Substitutions in a nanobody against a Treponema Hpt domain

The target is an Hpt (histidine phosphotransfer) domain-containing protein from Treponema, and the sequence used may be a single domain of it.

Target sequence: MNDLNNQNVPKIQKAYEKCGCNYADALERFGSETLVEKIALKFLDDDSFSVLEEKMKGDDIYEKFRAAHGFKGVCANLGFSSLFELASELTEKFRAGQTEGTSEIFKELKNRKESLTGALREAAD

The binder is a nanobody of 120 residues, starting from this sequence: QVQLVESGGGLVQAGGSLRLSCAASGSFDFPVAMGWYRQAPGKQREVVATSLYGKLIYYADSVKGRFTISRDNDKNTVDLQMNNLKPEDTADYYCRAFVLDYGDRLGSYWGQGTQVTVSS

The two are predicted to dock like this:
């Protein structure tokens, strides 16, 4: 990662970039770095991932679809592109009534989500 | 392909209340965020409140405690309850939505606006 003015980059932007997420997309959508920071930090209180994790333990494909679909929406809005791609993959598999391979996709999604939340917490300090 | 229609604006005395509503219609997967912006004459358009999917909510500092945003995901509507209105709340209010289509493309859409006038 090459950045000529790394010291002037907002801490929240560094968290996005460290985790393969799209800060420029979020900035364009929300119009200010202050607003992006405030909204991205609210993700730490979001329960949509926990809902998905709970539904992954059960057998109800429609509920898995709804949970993956909801988390996909959070990721889309916040520019969390590396999470979005996996959430979208889960959403489409569950929409089609398929579960093959979804445990592996979810495991990687969880790893990425944990890395992102760690980076966001560090940026907030 | 996505249309946003606002309603509920009007003239109200300071200290009064208004409720704005916005409905999204058209062909799409789902709105990932819906919210309200406002623009007073000669001023820049500013965010008032936004409701992200998953119940994440943002309010501008100037409206916290007075305005409440709410969203109905089944009807694809977003409402703004505005209480204790002040003359400085006078503006055109615009609904904005960020909407995913079935191809995972995220679009941004605006309503036509509804005027709110708060008299002293």
């Amino acid at each position: 990662m090459n950045d000529l003015n790394n010291q002037n980059v907002p801490k929240i932007q560094k968290a996005y970039e460290k985790c393969g997420c799209n800060y420029a997309d979020a900035l364009e959508r929300f119009g200010s770095e202050t607003l992006v920071e405030k909204i991205a930090l609210k993700f730490l209180d979001d329960d949509s991932f926990s809902v998905l994790e709970e539904k992954m333990k059960g057998d109800d494909i429609y509920e898995k679809f709804r949970a993956a679909h909801g988390f996909k929406g959070v990721c889309a809005n916040l520019g969390f592109s590396s999470l979005f791609e996996l959430a979208s993959e889960l959403t489409e598999k569950f929409r089609a009534g398929q579960t093959e391979g979804t445990s592996e996709i979810f495991k990687e999604l969880k790893n990425r989500k944990e890395s992102l939340t760690g980076a966001l917490r560090e940026a907030a300090d | 392909q996505v249309q946003l229609v606002e309603s509920g604006g009007g003239l109200v005395q300071a200290g009064g209340s208004l409720r704005l509503s916005c409905a999204a219609s058209g062909s799409f997967d789902f709105p990932v965020a819906m919210g309200w912006y406002r623009q007073a004459p000669g001023k820049q358009r500013e965010v008032v409140a936004t409701s992200l999917y998953g119940k994440l909510i943002y309010y501008a500092d100037s409206v916290k405690g007075r305005f409440t945003i709410s969203r109905d995901n089944d009807k694809n509507t977003v409402d703004l309850q505005m209480n204790n209105l002040k003359p400085e709340d006078t503006a055109d209010y615009y609904c904005r939505a960020f909407v995913l289509d079935y191809g995972d493309r995220l679009g941004s859409y605006w309503g036509q606006g509804t005027q709110v006038t708060v008299s002293s």

The site is almost entirely helical. It includes a stretch of small or neutral target residues (G73, V74, A76, N77), hydrophobic side chains such as F30, L35, I39 and F84, and charged ones such as R29, D46, D47, K72 and R95. Numbering is sequential along each chain and follows no antibody scheme. Every structure and binding outcome here is computed, and none is measured. Each mutant is made from, and compared with, the best design so far, called the parent.

1. Y58P+F98Y is predicted to lower affinity, and the starting design remains the parent. In CDR2, Y58 lies across target L35, K38 and I39, whereas proline reaches only I39. In CDR3, either ring at position 98 rests against target R29. The lost packing at 58 is the likelier cause, perhaps with backbone strain from proline, although the two substitutions are not separated.

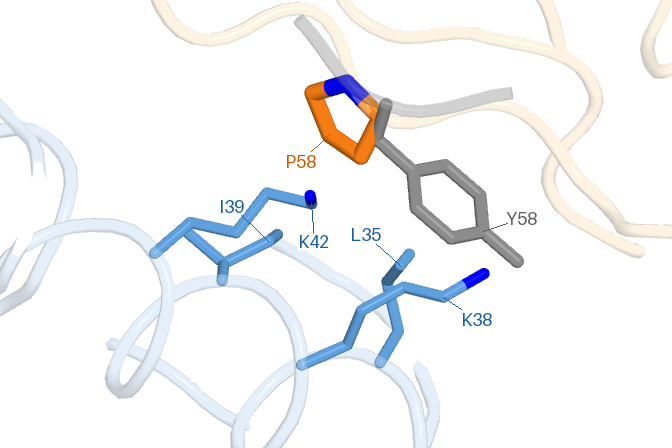
Y58P beside target L35, K38, I39 and K42, with the old side chain in gray, the new one in orange and target residues in blue. These views use one predicted model apiece and draw its polar contacts as dashes; the text goes by what most predictions agree on, which may be fewer bonds.

2. The computed effect of L100W+D104G on binding is a large reduction, so the pair is dropped. Tryptophan at CDR3 position 100 touches target A76 and F84, as leucine does. Nearby, binder D104 forms a salt bridge with target K72, hydrogen-bonds to S88 and leans on F84, and glycine gives up all of this. Binder D29 also loses its hydrogen bond to target H69. Removing the aspartate probably does much of the harm, though the bulky tryptophan may contribute.

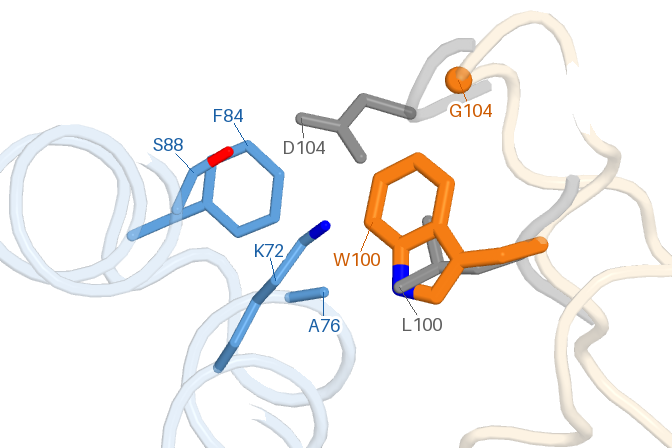
L100W+D104G with target K72, A76, F84 and S88.

3. For modelled binding, L52V+G54P is detrimental, and the parent stays. In CDR2, valine keeps the leucine's contact with target N77 and adds F30. Proline settles against target V74, which glycine only grazes, and the backbone of binder V32 gains a hydrogen bond to target N77. These apparent gains do not explain the result.

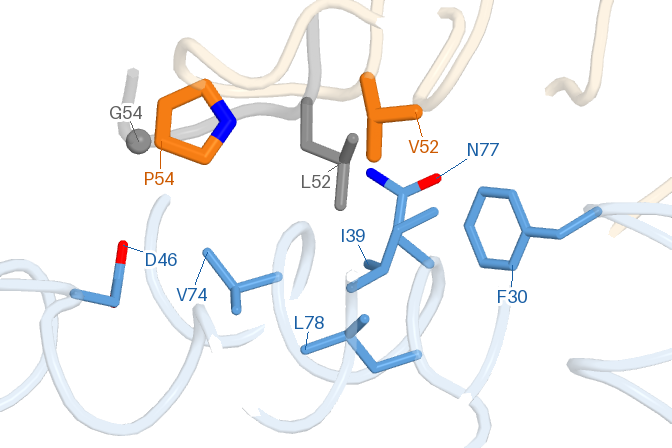
L52V+G54P among target F30, I39, D46, V74, N77 and L78.

4. V32T+R105N is predicted to stabilize the complex, and this mutant becomes the parent. In CDR1, V32 sits against target G73 and N77. Threonine is nearly the same shape and stays on G73, but its hydroxyl allows a hydrogen bond to N77. Position 105 in CDR3 has no lasting contact either way, yet binder L100, Y102 and L106 gain contacts with target K72, R95 and A76, respectively. A polar partner for the asparagine is a plausible explanation, though an indirect effect of R105N on CDR3 is also possible.

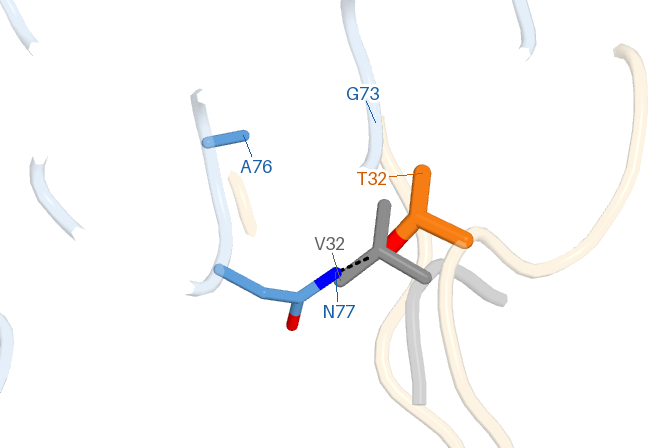
V32T next to target G73, A76 and N77.

5. With F30L+Y53S, the binder is expected to bind more avidly than the parent, and both substitutions are carried forward. Leucine at CDR1 position 30 rests on target H69, as phenylalanine does. In CDR2, Y53 contacts target S48, G70 and V74, while serine merely brushes D46 and V74. Binder Y102 also loses its packing against target R95. The contacts do not account for the improvement, although one of the rings may be too bulky for its place.

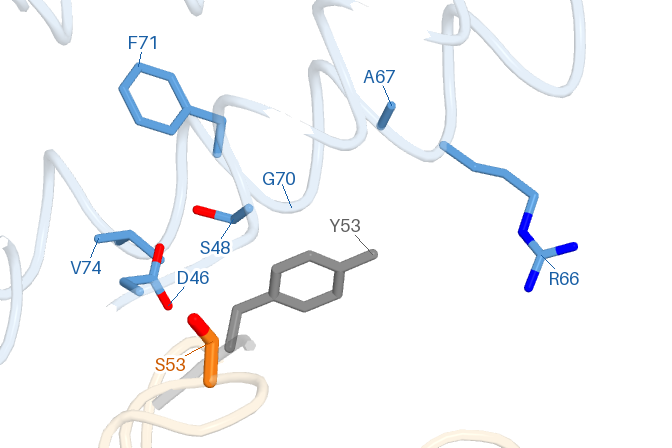
Y53S with surrounding target residues, including D46, S48, G70 and V74.

6. The L52F+F98L mutant is predicted to bind about as well as the parent and is not kept. Phenylalanine at 52 meets the same target residues as leucine, namely F30, I39 and N77, and leucine at 98 still lies against target R29. Binder Y58 loses touch with target I39. Hydrophobic exchanges that keep their partners fit a neutral result, but opposing effects could also be cancelling.

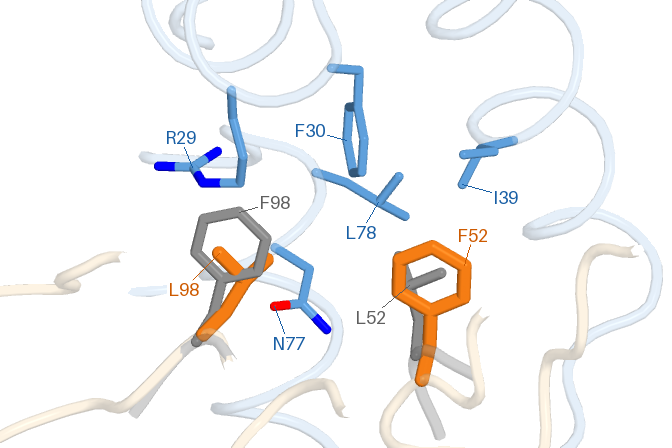
L52F+F98L with target R29, F30, I39, N77 and L78.

7. T32S+L56Q is computed to lower affinity sharply and is discarded. Serine at 32 preserves the threonine's contact with target G73 and its hydrogen bonding to N77. In CDR2, L56 packs against target K42 and D46, and glutamine trades this for a hydrogen bond to D46. Binder L52 comes away from target I39, while binder D29 gains a salt bridge to target K72. The new polar contacts seem a poor exchange for nonpolar packing around 56, though the methyl group lost at 32 may matter too.

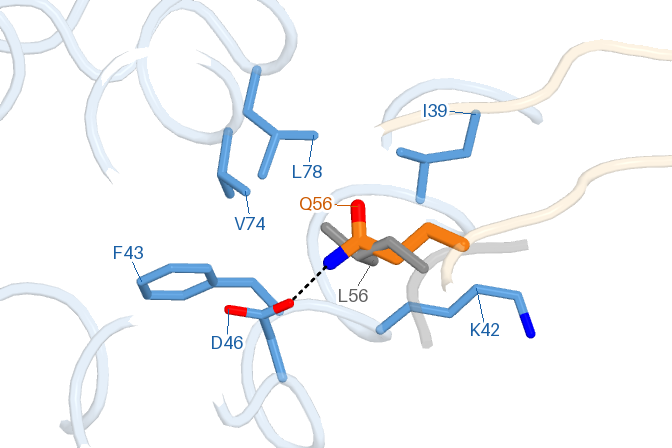
L56Q among target I39, K42, F43, D46, V74 and L78.

8. The predicted effect of F98R+Y102S is reduced binding, so the parent is unchanged. Arginine at 98 still lies along target R29, but puts a positive charge beside it where there was an aromatic face, which is probably repulsive. Serine at CDR3 position 102 loses only a glancing contact with target R95. In CDR1, the D29 hydrogen bond and L30 packing to target H69 disappear, as does the T32 backbone hydrogen bond to target N77. New contacts from binder S53 to target D46 and binder L106 to target N77 evidently do not compensate.

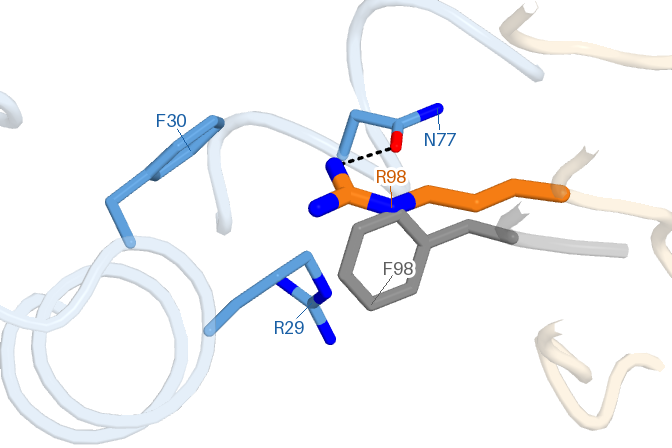
F98R beside target R29, F30 and N77.

9. L100Y+D104I is strongly detrimental to predicted binding and is set aside. In this parent, L100 touches target K72, A76 and F84, while tyrosine retains only F84. Isoleucine at 104 cannot replace the aspartate's salt bridge to target K72 or hydrogen bond to S88, and it also leaves F84. The binder T32 backbone loses its bond to target N77. As in mutant 2, the missing carboxylate is the obvious suspect, but both mutants also put a large ring at 100.

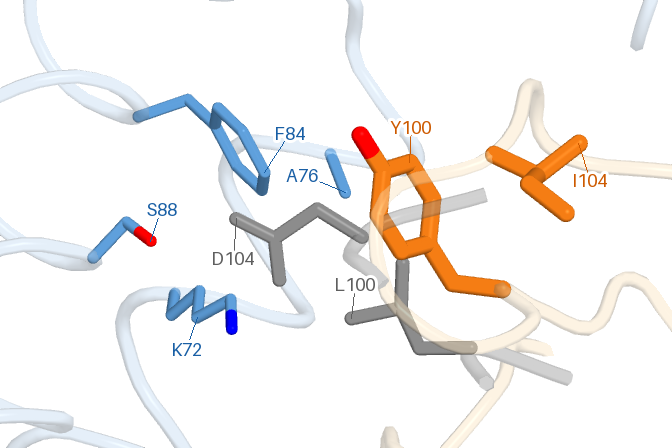
L100Y+D104I with target K72, A76, F84 and S88.

10. K55T stabilizes the modelled complex and joins the parent. In CDR2, K55 simply rests against target D47, with no salt bridge despite the opposite charges. Threonine keeps that contact and hydrogen-bonds to target D46 and D47, including the D47 backbone, while binder S53 gains a hydrogen bond to D46. This substitution is made alone, so the credit belongs to it. A short hydroxyl side chain appears to suit this acidic patch better than a long, flexible lysine.

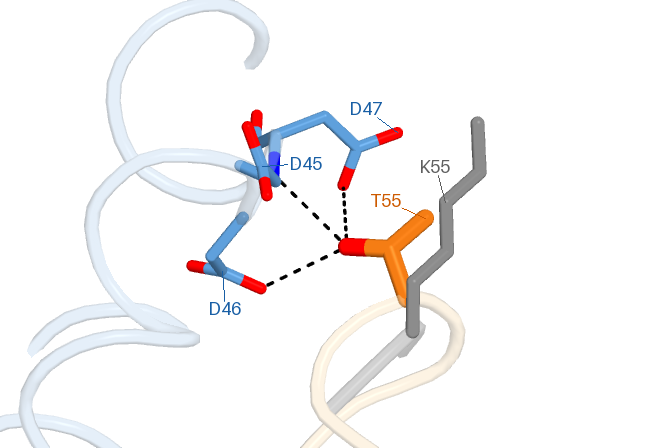
K55T next to target D45, D46 and D47.

11. With F98L alone, the binder is expected to bind less avidly than the parent, so F98 stays. Both side chains contact target R29, but in the mutant binder L52 loses target L78 and binder L56 loses target F43. A flat aromatic ring is probably the better partner for arginine and may help seat the rest of the binder. The same substitution is part of the neutral pair in mutant 6, so its cost may depend on L52F or on the parent.

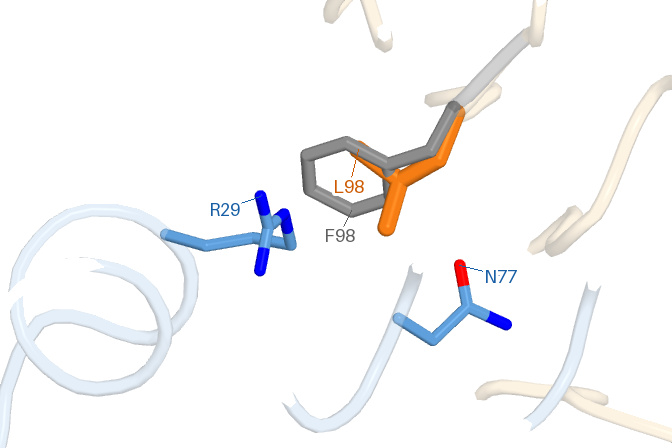
F98L with target R29 and N77.

12. The A33R+G54P mutant is predicted to bind more avidly than the parent and replaces it. In CDR1, A33 hardly reaches target N77, whereas arginine extends along target F30 and N77 and hydrogen-bonds to the R29 backbone. Neither residue at 54 makes a steady contact. Binder L52 gains target F30, while binder V47 loses target L35, binder T55 loses its bond to the target D47 side chain, and binder R96 loses its bond to the target R29 backbone. The new arginine thus seems to take over from R96 while adding packing, though proline could also help by stiffening CDR2.

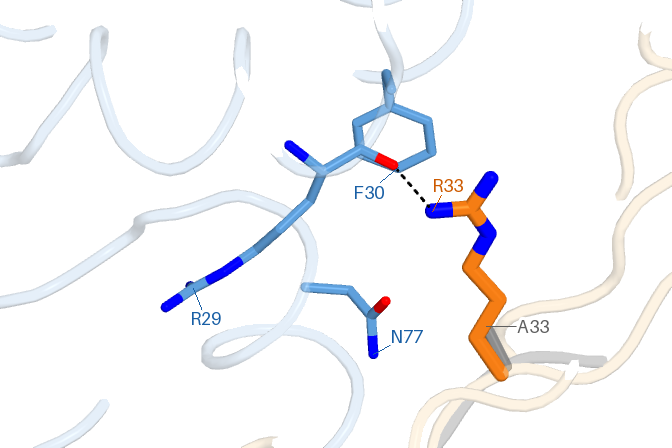
A33R beside target R29, F30 and N77.

13. L52F+P54G is computed to lower affinity and is not retained. Phenylalanine keeps the leucine's contacts with target F30, I39, N77 and L78, and position 54 stays clear of the target. Binder D29 loses its hydrogen bond to target H69, and binder L30 its packing there. In return, binder T55 regains its bond to target D47, binder Y102 meets target R95, and binder D29 is no longer close to the like charge of target E92. Since L52F also occurs in a neutral pair, losing the proline may be responsible, but no mutant isolates it.

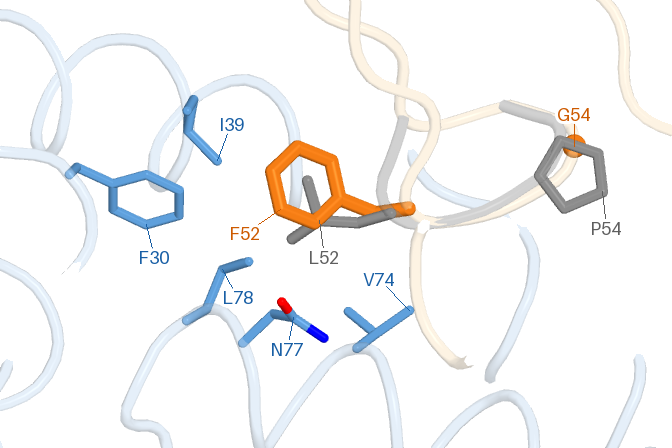
L52F+P54G among target F30, I39, V74, N77 and L78.

14. The predicted effect of Y102E on binding is neutral, and the parent keeps its tyrosine. Y102 only skims target R95, and glutamate forms no steady contact, despite its complementary charge. Binder L30 loses target H69, while binder D29 moves away from target E92. Position 102 is probably too peripheral to hold a salt bridge in competition with water.

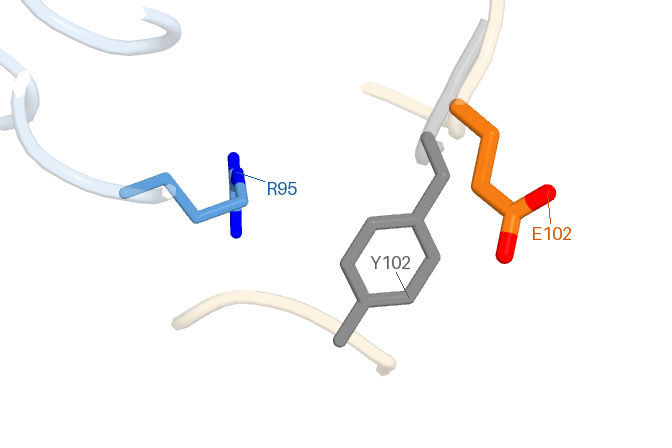
Y102E with target R95.

15. For computed binding, I57L+Y58K is highly detrimental, and the pair is dropped. Either residue at CDR2 position 57 scarcely meets target K42. Lysine at 58 still touches target L35 and I39, but it replaces a broad ring with a narrow, charged chain near target K38 and K42, which is probably unfavorable. In CDR1, L30 loses target H69, R33 loses its bond to the target R29 backbone, and D29 moves away from target E92. Together with mutant 1, this suggests that the tyrosine matters, although neither changes it alone.

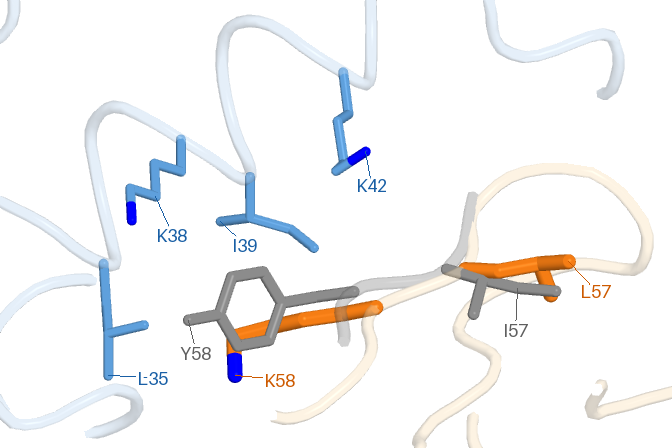
I57L+Y58K beside target L35, K38, I39 and K42.

16. D29P+L52I is predicted to destabilize the complex, so the parent stands. In CDR1, D29 packs against and hydrogen-bonds to target H69 and forms a salt bridge with R95, at the price of lying near E92. Proline keeps only a faint contact with H69. Isoleucine at 52 retains the leucine's partners and adds target V74. Binder S53 gains a hydrogen bond to target S48 and binder Y102 meets target R95, but binder L30 loses target H69 and binder R33 its bond to target R29. The aspartate's polar contacts seem to be worth more than these gains.

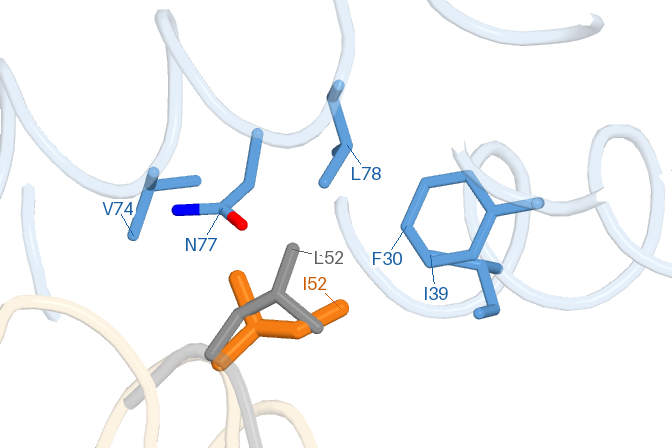
L52I among target F30, I39, V74, N77 and L78.

The best design overall is mutant 12, which carries F30L+V32T+A33R+Y53S+G54P+K55T+R105N. It is predicted to bind far better than the starting nanobody, and its interface is modelled with confidence.

Final sequence: QVQLVESGGGLVQAGGSLRLSCAASGSFDLPTRMGWYRQAPGKQREVVATSLSPTLIYYADSVKGRFTISRDNDKNTVDLQMNNLKPEDTADYYCRAFVLDYGDNLGSYWGQGTQVTVSS

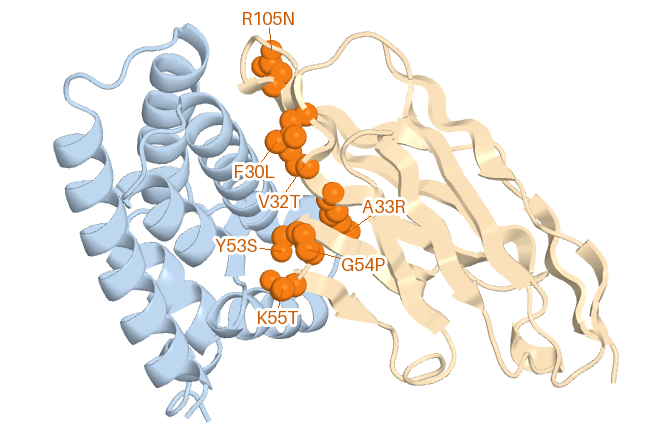
The whole final complex, with the target in pale blue, the binder in pale orange and the side chains that differ from the start as orange spheres.

For this target, the predictions favor an interface shared among all three CDRs. In CDR1, they favor aspartate at 29 for target H69 and R95, leucine at 30, threonine at 32 for target N77, and arginine at 33 reaching the target R29 backbone. In CDR2, they favor small hydroxyl side chains at 53 and 55 facing target D46 and D47, with proline between them, and nonpolar packing from L52, L56 and Y58. In CDR3, they favor phenylalanine at 98 against target R29, with leucine at 100 and aspartate at 104 against target K72 and F84. Framework D74 adds a salt bridge to target R66, whose value is untested.

Of these preferences, only threonine at 55 and phenylalanine at 98 rest on single substitutions, and the others are inferred from pairs. The predictions argue against removing the binder's carboxylates at 29 and 104, placing positive charge at 58 or 98, and exchanging the packing at 56 or 58 for a polar side chain or, at 58, a proline. Large rings at 100 are also suspect, and a complementary charge at the peripheral position 102 brings no predicted gain.